The binder covers a patch of strands, loops and short helices on a DUF3047 domain-containing protein from Verrucomicrobiota, where charged and hydrophobic side chains lie close together. All structures and binding effects here are inferred by computation, not observed.

Target: MILRPKALPALFLSLAWTANGLAAAEGFRMDFLWKTDRKEERLSLLRRGPYIRIDQPAALFSLIYNTELQSFLGLEHLDAHFWSFDWPTIHANAEKNRENGWRLRSDPFPEDPTLIPFTPSTSSPPPRAPVFHDLARFTWVRDPGPEGRWTGRAKEAEEAVVITFPMNGDCRALWLSTVQELKVLSQIFHFLLGREAWPESALAVWLSFPEDSGMPRDISWRKTGGEAGSLRLIAEQWTDPPSSLFTAPKDYQREDLEEIEGFLPQ

Starting nanobody: DVQLQASGGGSVQAGGSLRLSCVASQNIRTFIFMGWYRQVPGSQRERVALINDYLTYYAGSVEGRFTISRDNAKNSIYLQMNNLKPEDSAVYYCRADYYGDYWGQGTQVTVSS

This is the structural model for those sequences.
Amino acid sequence: MILRPKALPALFLSLAWTANGLAAAEGFRMDFLWKTDRKEERLSLLRRGPYIRIDQPAALFSLIYNTELQSFLGLEHLDAHFWSFDWPTIHANAEKNRENGWRLRSDPFPEDPTLIPFTPSTSSPPPRAPVFHDLARFTWVRDPGPEGRWTGRAKEAEEAVVITFPMNGDCRALWLSTVQELKVLSQIFHFLLGREAWPESALAVWLSFPEDSGMPRDISWRKTGGEAGSLRLIAEQWTDPPSSLFTAPKDYQREDLEEIEGFLPQ
Amino acid sequence: DVQLQASGGGSVQAGGSLRLSCVASQNIRTFIFMGWYRQVPGSQRERVALINDYLTYYAGSVEGRFTISRDNAKNSIYLQMNNLKPEDSAVYYCRADYYGDYWGQGTQVTVSS
Repeated sequence: MILRPKALPALFLSLAWTANGLAAAEGFRMDFLWKTDRKEERLSLLRRGPYIRIDQPAALFSLIYNTELQSFLGLEHLDAHFWSFDWPTIHANAEKNRENGWRLRSDPFPEDPTLIPFTPSTSSPPPRAPVFHDLARFTWVRDPGPEGRWTGRAKEAEEAVVITFPMNGDCRALWLSTVQELKVLSQIFHFLLGREAWPESALAVWLSFPEDSGMPRDISWRKTGGEAGSLRLIAEQWTDPPSSLFTAPKDYQREDLEEIEGFLPQ
Repeated sequence: DVQLQASGGGSVQAGGSLRLSCVASQNIRTFIFMGWYRQVPGSQRERVALINDYLTYYAGSVEGRFTISRDNAKNSIYLQMNNLKPEDSAVYYCRADYYGDYWGQGTQVTVSS
């Protein structure tokens, strides 16, 4: 017996069918192949309403990000543990972190003074995380060859090449908002946890690419003296992922990230 | 929704072997992982083995005795259980993570001394 997908109201189904579900849907799933000199692995990016989920199967790890609250769940699948933190808590501890020589990742001491790690704030609602990294660095030229091929250049010796795909206007807005949230997430994740939330060069491509020129789907980059890499979209679905993907599984045990290390001084 | 069908349980004497199978209703290469868990009545479910494209994992109590494997063409994973001990007696569950947390029906393994 073939079961139909969960039934929707006739009006809702009509909107989903005619608009490819995008007028009513606020979600997607994308699967990527990420390659560097050292690895080749899949990454998944999921969006549902205010939630973003990133899956990294090679690390048995998933990250759930609530963009409205700037709160995170990290799912450690190997040990069936999860941890959580949020920006308001991090912000409330910002002065301690600066006084105690902040160490969550090899934070490059900023070459730009405006990249000071934290400035405490007492505003309500909690302020968004400050921008610590200029990721929108590429300048783009459309290549004269195959349709949808572009070359991006940053300061001398950095180059990216992309193949783009046109986006439906409804999908584009959701995609662009997701890229902006990945910027925030990446800065917080890098700054506090010392882990890559998303490949930095691919995010730099997305943040700098002209909004009306499609989505960079196949991305390659190189730096003189640096690591070359690529990120290629291998599957996409423009439907809401199940809401259960954005909570910790019931059999996972909570682990307080602040008590584990590196977030607060001993 | 992913459906998982586990089979291969049964009764065996200590020192014997069994092979469990789990068939998924769709392409298992898109999953974050699949694995085997087991549960004794009155206890919490414990992780036995995990597998994906990149790694395998075994609980310390079964390492060296159990082997997890995949057949992508058949959308199946397997658990070869050798040198079985009475403490391996449990209901064994297949699990997958793909757009949600999916569990198969359990299959009983009983090991007599």

Numbering runs sequentially along each chain, not by an antibody scheme. Changes are always to the binder, and each variant is built on and compared with the incumbent, the best design so far.

Variant 1 makes F33->Y in CDR1 and Y54->H in CDR2. F33 rests on target L60 and H77, while Y54 lies against target E41, P57 and A58 and hydrogen-bonds to the R42 backbone. The pair is predicted to weaken binding, and the start remains the incumbent. No reliable pose emerges. An added hydroxyl beside a leucine or a smaller, more polar ring at 54 could be responsible.

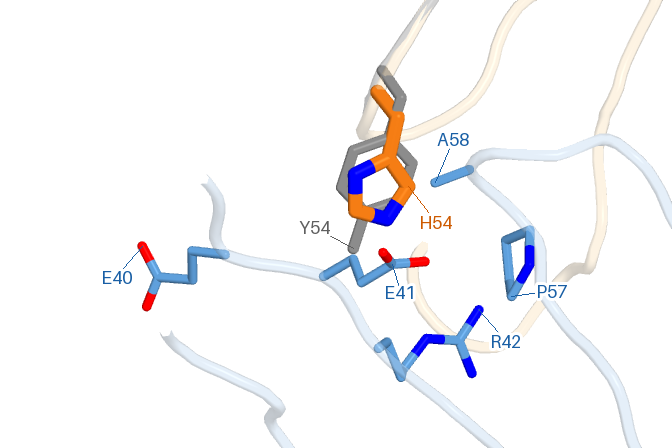
Y54->H near target E41, R42, P57 and A58, with the old side chain gray, the new one orange and target residues blue. Each close-up shows one of several predicted models, with close polar atoms joined by dashes; the text follows the consensus of the predictions, so the two can differ.

Variant 2 combines R29->N and I32->F in CDR1 with D97->E in CDR3. Binder R29 makes a backbone hydrogen bond to target R42, I32 contacts target D55 and H77, and D97 grazes target R53 and H77. On a quick pass, the set seems binding-neutral in the model, so the incumbent stays. F32 adds target Q56 and P57, but N29 only brushes R42, E97 has no steady partner, and binder Y99 loses target P241 and P242. Gains and losses may cancel.

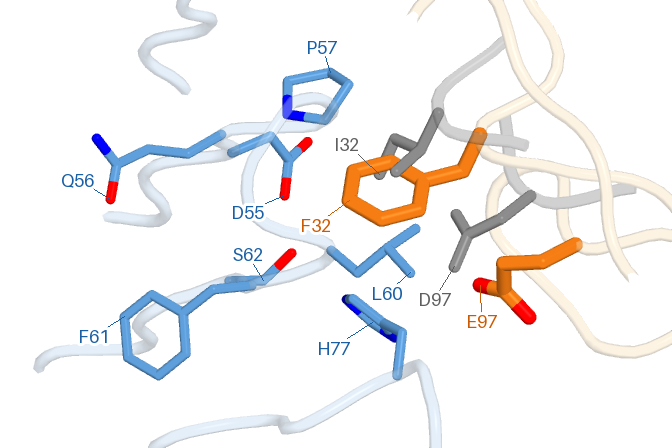
I32->F and D97->E, with target D55, Q56, P57 and H77.

Variant 3 makes I32->M and, in CDR3, Y99->I. I32 sits on target D55 and H77. Y99 spreads over target R29, L46, P241, P242 and L245 and hydrogen-bonds to Q237. Predicted binding improves, and this becomes the incumbent. M32 reaches target D55, Q56, P57, L60, F61 and H77. I99 keeps P242 and makes a backbone hydrogen bond to target S244, while binder R47 loses its salt bridge to target D79. Flexible methionine plausibly fills its site better than branched isoleucine, though the two changes are not separated.

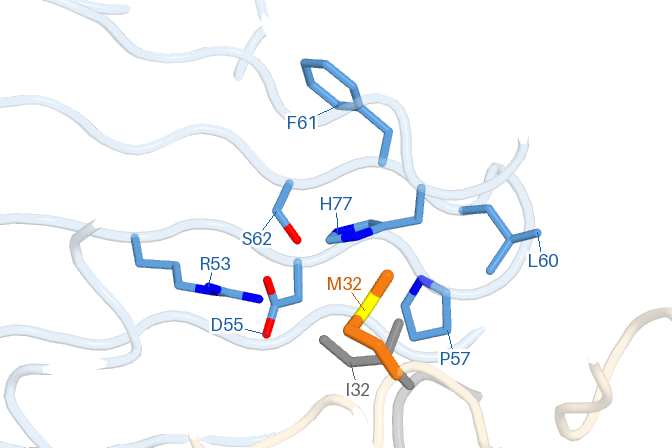
I32->M among target D55, P57, L60, F61 and H77.

Variant 4 makes N52->D and Y54->F in CDR2. N52 hydrogen-bonds to the target P57 backbone, and Y54 to the R42 backbone. Modeling suggests a large loss of affinity, and neither change is kept. The binder cannot be placed with confidence. Phenylalanine lacks the hydroxyl and aspartate lacks the amide donor, so both bonds may be lost.

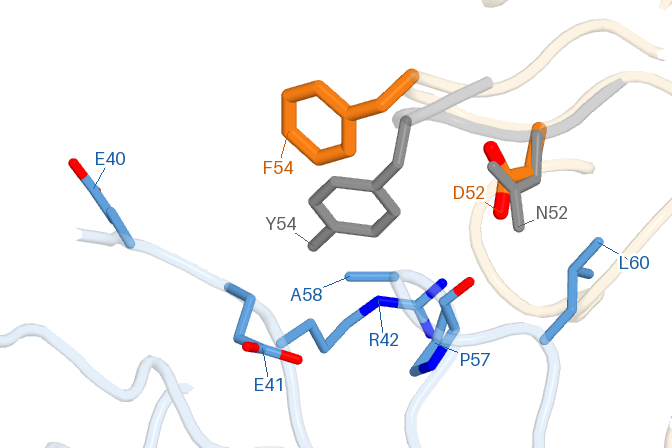
Y54->F and N52->D laid onto the earlier design's pose, near target R42, P57 and A58.

Variant 5 makes T30->S and M32->I in CDR1. T30 has a backbone hydrogen bond to target R29, and M32 spans the surface from target D55 to F61, plus H77. The changes weaken computed binding and are dropped. S30 only skims target R29 and R42, and I32 holds just D55 and P57. This fits a need for reach at 32, although serine may share the blame.

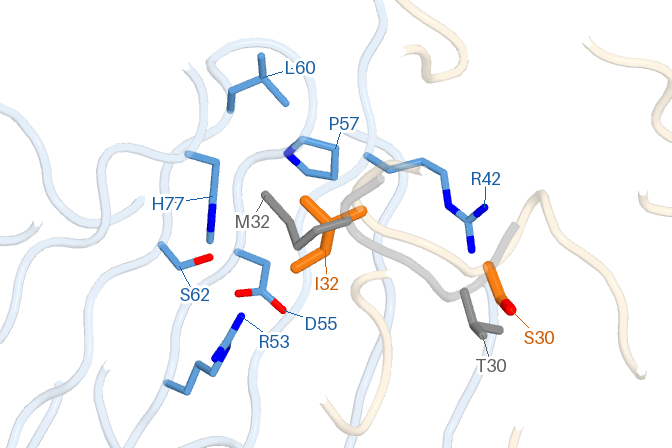
M32->I and T30->S, with target R42, D55, P57, L60 and H77.

Variant 6 makes T30->V and Y54->D, replacing the residues bonded to target R29 and R42, respectively. The predicted effect is a severe setback for binding, so the incumbent stands. The pose is unresolved. Aspartate removes the ring from target P57 and A58 and may bring negative charge near E41, while valine's part is unknown.

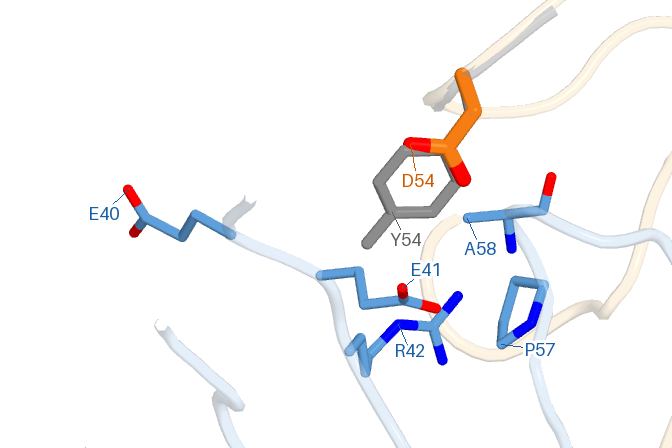
Y54->D laid onto the earlier design's pose, beside target E41, R42, P57 and A58.

Variant 7 makes D97->W and D101->E in CDR3. In the incumbent, D97 hydrogen-bonds to target H77, and D101 touches target K250 near the like-charged D251. Modeled binding worsens, and the pair is discarded. W97 leans on target H77 and P249, E101 remains near D251, and binder T30 loses its bond to target R29. The bulky indole may shift the loops while the charge repulsion persists.

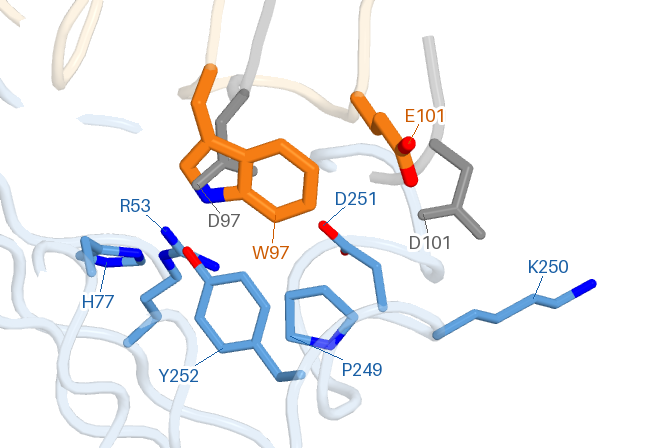
D97->W and D101->E, with target H77, P249, K250 and D251.

Variant 8 brings F31->I in CDR1, L55->I in CDR2 and D97->L. F31 has no lasting target contact, L55 touches target L60, and D97 bonds to target H77. Modeling suggests the binder gains affinity, and all three changes carry forward. I31 grazes target R42, I55 keeps L60, and L97 lies against H77. A medium hydrophobe may suit the histidine ring without the cost of burying a charge, but credit belongs to the set.

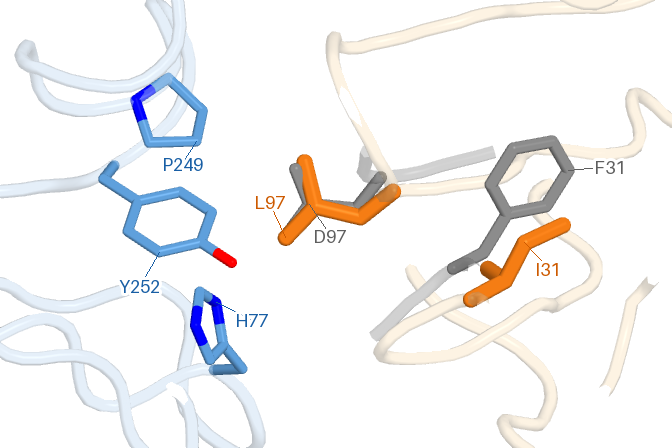
D97->L and F31->I, with target H77, P249 and Y252.

Variant 9 makes T30->N, F33->R and I99->G. T30 now only brushes target R29 and R42, F33 rests on target L60 and H77, and I99 lightly meets target R29, P242 and L245. Together they sharply weaken predicted binding, and none is kept. No trustworthy pose is found. Arginine puts charge on a hydrophobic spot and glycine may loosen CDR3, either of which could be costly.

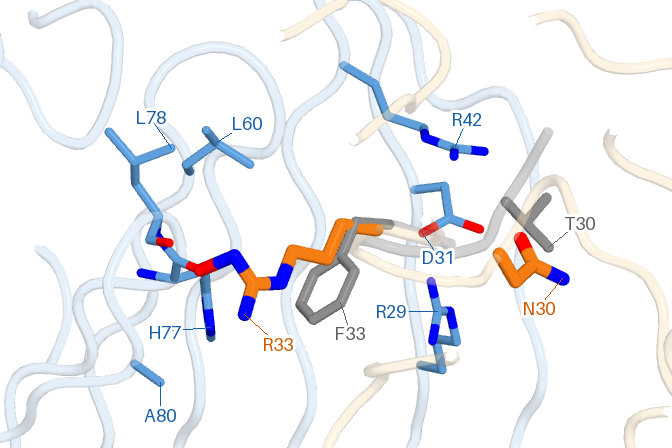
F33->R and T30->N, with target R29, R42, L60 and H77.

Variant 10 makes N52->V and Y54->I, at the residues bonded to the backbone of target P57 and R42. The pair seems to hurt modeled binding badly, and the incumbent holds. The binding geometry is left uncertain. Neither aliphatic side chain can donate a hydrogen bond, so greasy bulk appears a poor substitute here.

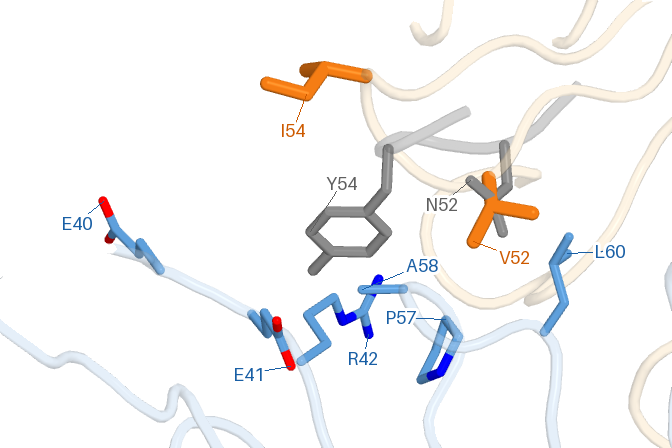
Y54->I and N52->V near target E41, R42, P57 and A58.

Variant 11 makes I31->F and, in CDR3, Y98->L. I31 just reaches target R42, and Y98 skims target R29 and L245. Computed binding worsens greatly, so both are rejected. F31 finds no steady partner, and L98 keeps only a faint touch on L245. These small contact differences do not explain so large a drop.

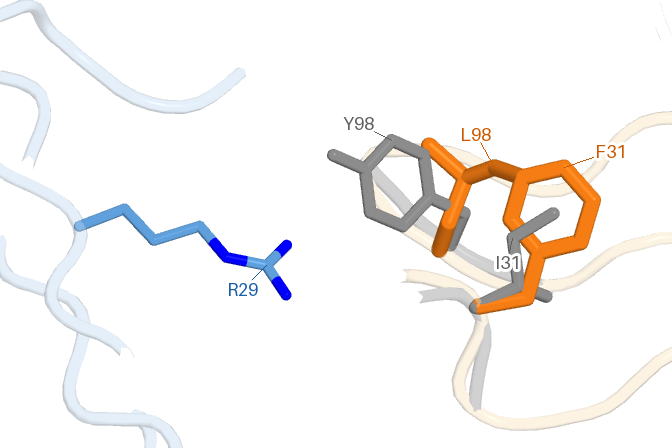
Y98->L and I31->F, with target R29.

Variant 12 makes Y57->N in CDR2 and Y98->W. Y57 contacts target L78, and Y98 grazes target R29 and L245. Modeling suggests a gain in affinity, making this the incumbent. N57 still meets L78, W98 keeps the same light contacts, and framework R47 now also presses on L78. The smaller residue at 57 may make room for that arginine, but the contacts offer little more explanation.

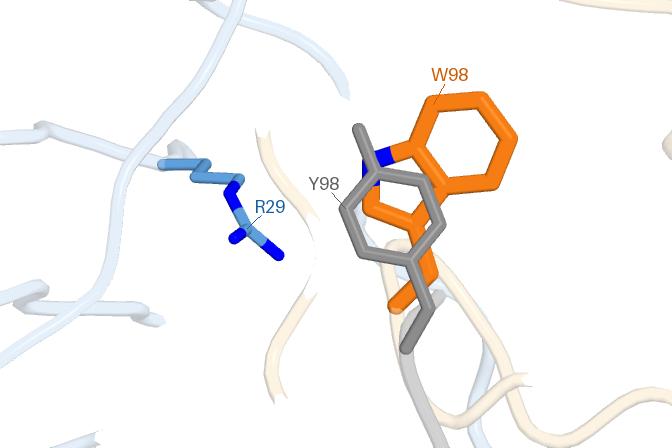
Y98->W beside target R29.

Variant 13 makes T30->N and I99->V. T30 brushes target R29, and I99 brushes target R29, P242 and L245. The pair leaves predicted binding about unchanged and is not adopted. N30 lies against target R42 with a backbone hydrogen bond, and V99 matches the light contacts of isoleucine. Asparagine at 30 looks tolerable, which points toward F33->R or I99->G as the trouble in variant 9.

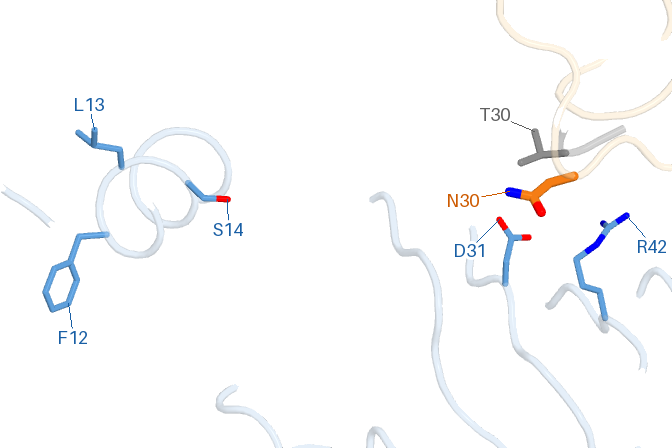
T30->N near target D31 and R42.

Variant 14 makes I31->S, F33->A and D101->N. I31 grazes target P57, F33 covers target L60 and H77, and D101 grazes target P249. In the model the set seems to hurt binding, and the incumbent stays. A33 scarcely reaches L60, and binder L97 loses H77. S31 skims target R42, N101 settles on P249, and binder R29 regains its backbone bond to R42. Those additions probably cannot make up for the missing ring.

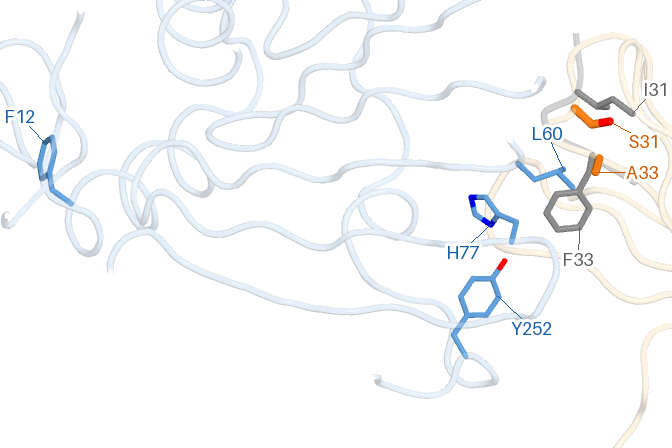
F33->A and I31->S, with target L60, H77 and Y252.

Variant 15 makes F33->L and Y54->R. F33 contacts target L60 and H77, and Y54 contacts target E41, P57 and A58 while bonding to the R42 backbone. Predicted binding worsens steeply, and the pair is dropped. L33 keeps both partners, but R54 bonds to the target E40 backbone and retains only A58. Binder M32 loses target D55, Q56 and P57, even as binder T30 and I31 gain R42 and W98 gains D55. Losing the tyrosine may pull the binder out of register.

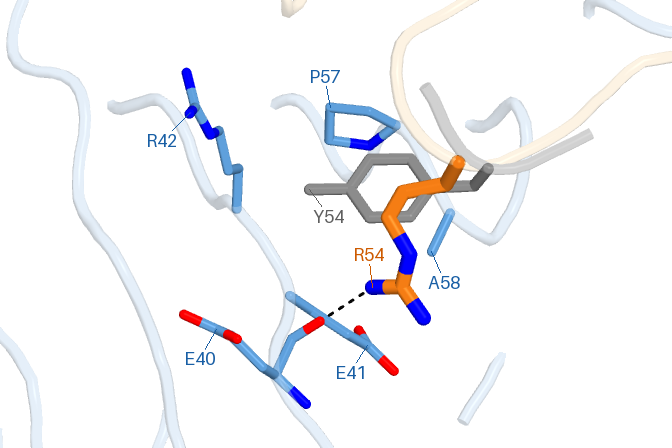
Y54->R among target E40, E41, R42, P57 and A58.

The best design is variant 12, carrying F31->I, I32->M, L55->I, Y57->N, D97->L, Y98->W and Y99->I. It is predicted to bind far better than the start, with a confidently modeled interface.

Final nanobody: DVQLQASGGGSVQAGGSLRLSCVASQNIRTIMFMGWYRQVPGSQRERVALINDYITNYAGSVEGRFTISRDNAKNSIYLQMNNLKPEDSAVYYCRALWIGDYWGQGTQVTVSS

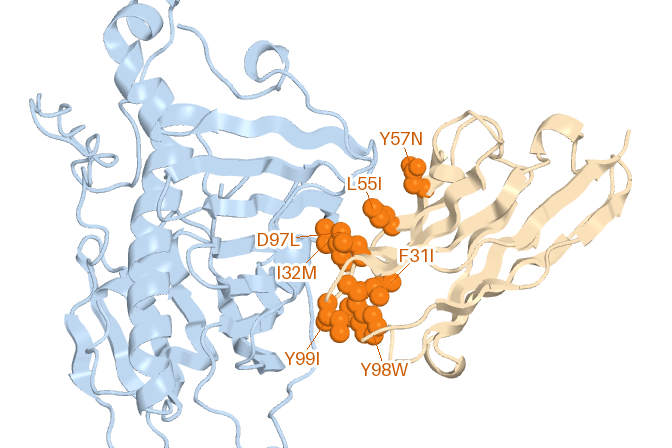
The final complex, target pale blue and binder pale orange, with side chains that differ from the start as orange spheres.

The predictions favor a hydrophobic center on target P57, L60, F61 and H77. The binder supplies it with a long, flexible methionine at 32, phenylalanine at 33, and medium aliphatic side chains at 55 and 97. Beside it, they favor hydrogen bonds to the target backbone, from N52 to P57 and from Y54 to R42, with the tyrosine ring over E41, P57 and A58. Binder L50, N57 and R47 gather around target L78. Salt bridges join binder R47, D53 and R95 to target D79, R42 and D251, respectively.

The predictions disfavor replacing binder F33, N52 or Y54, since every such variant fares worse, though always with another change present. Returning to isoleucine at 32, placing tryptophan at 97, and pairing phenylalanine at 31 with leucine at 98 also accompany predicted losses. Binder positions 30 and 99 appear to allow some variation, and added contacts at the rim do not seem to repay a disturbed center.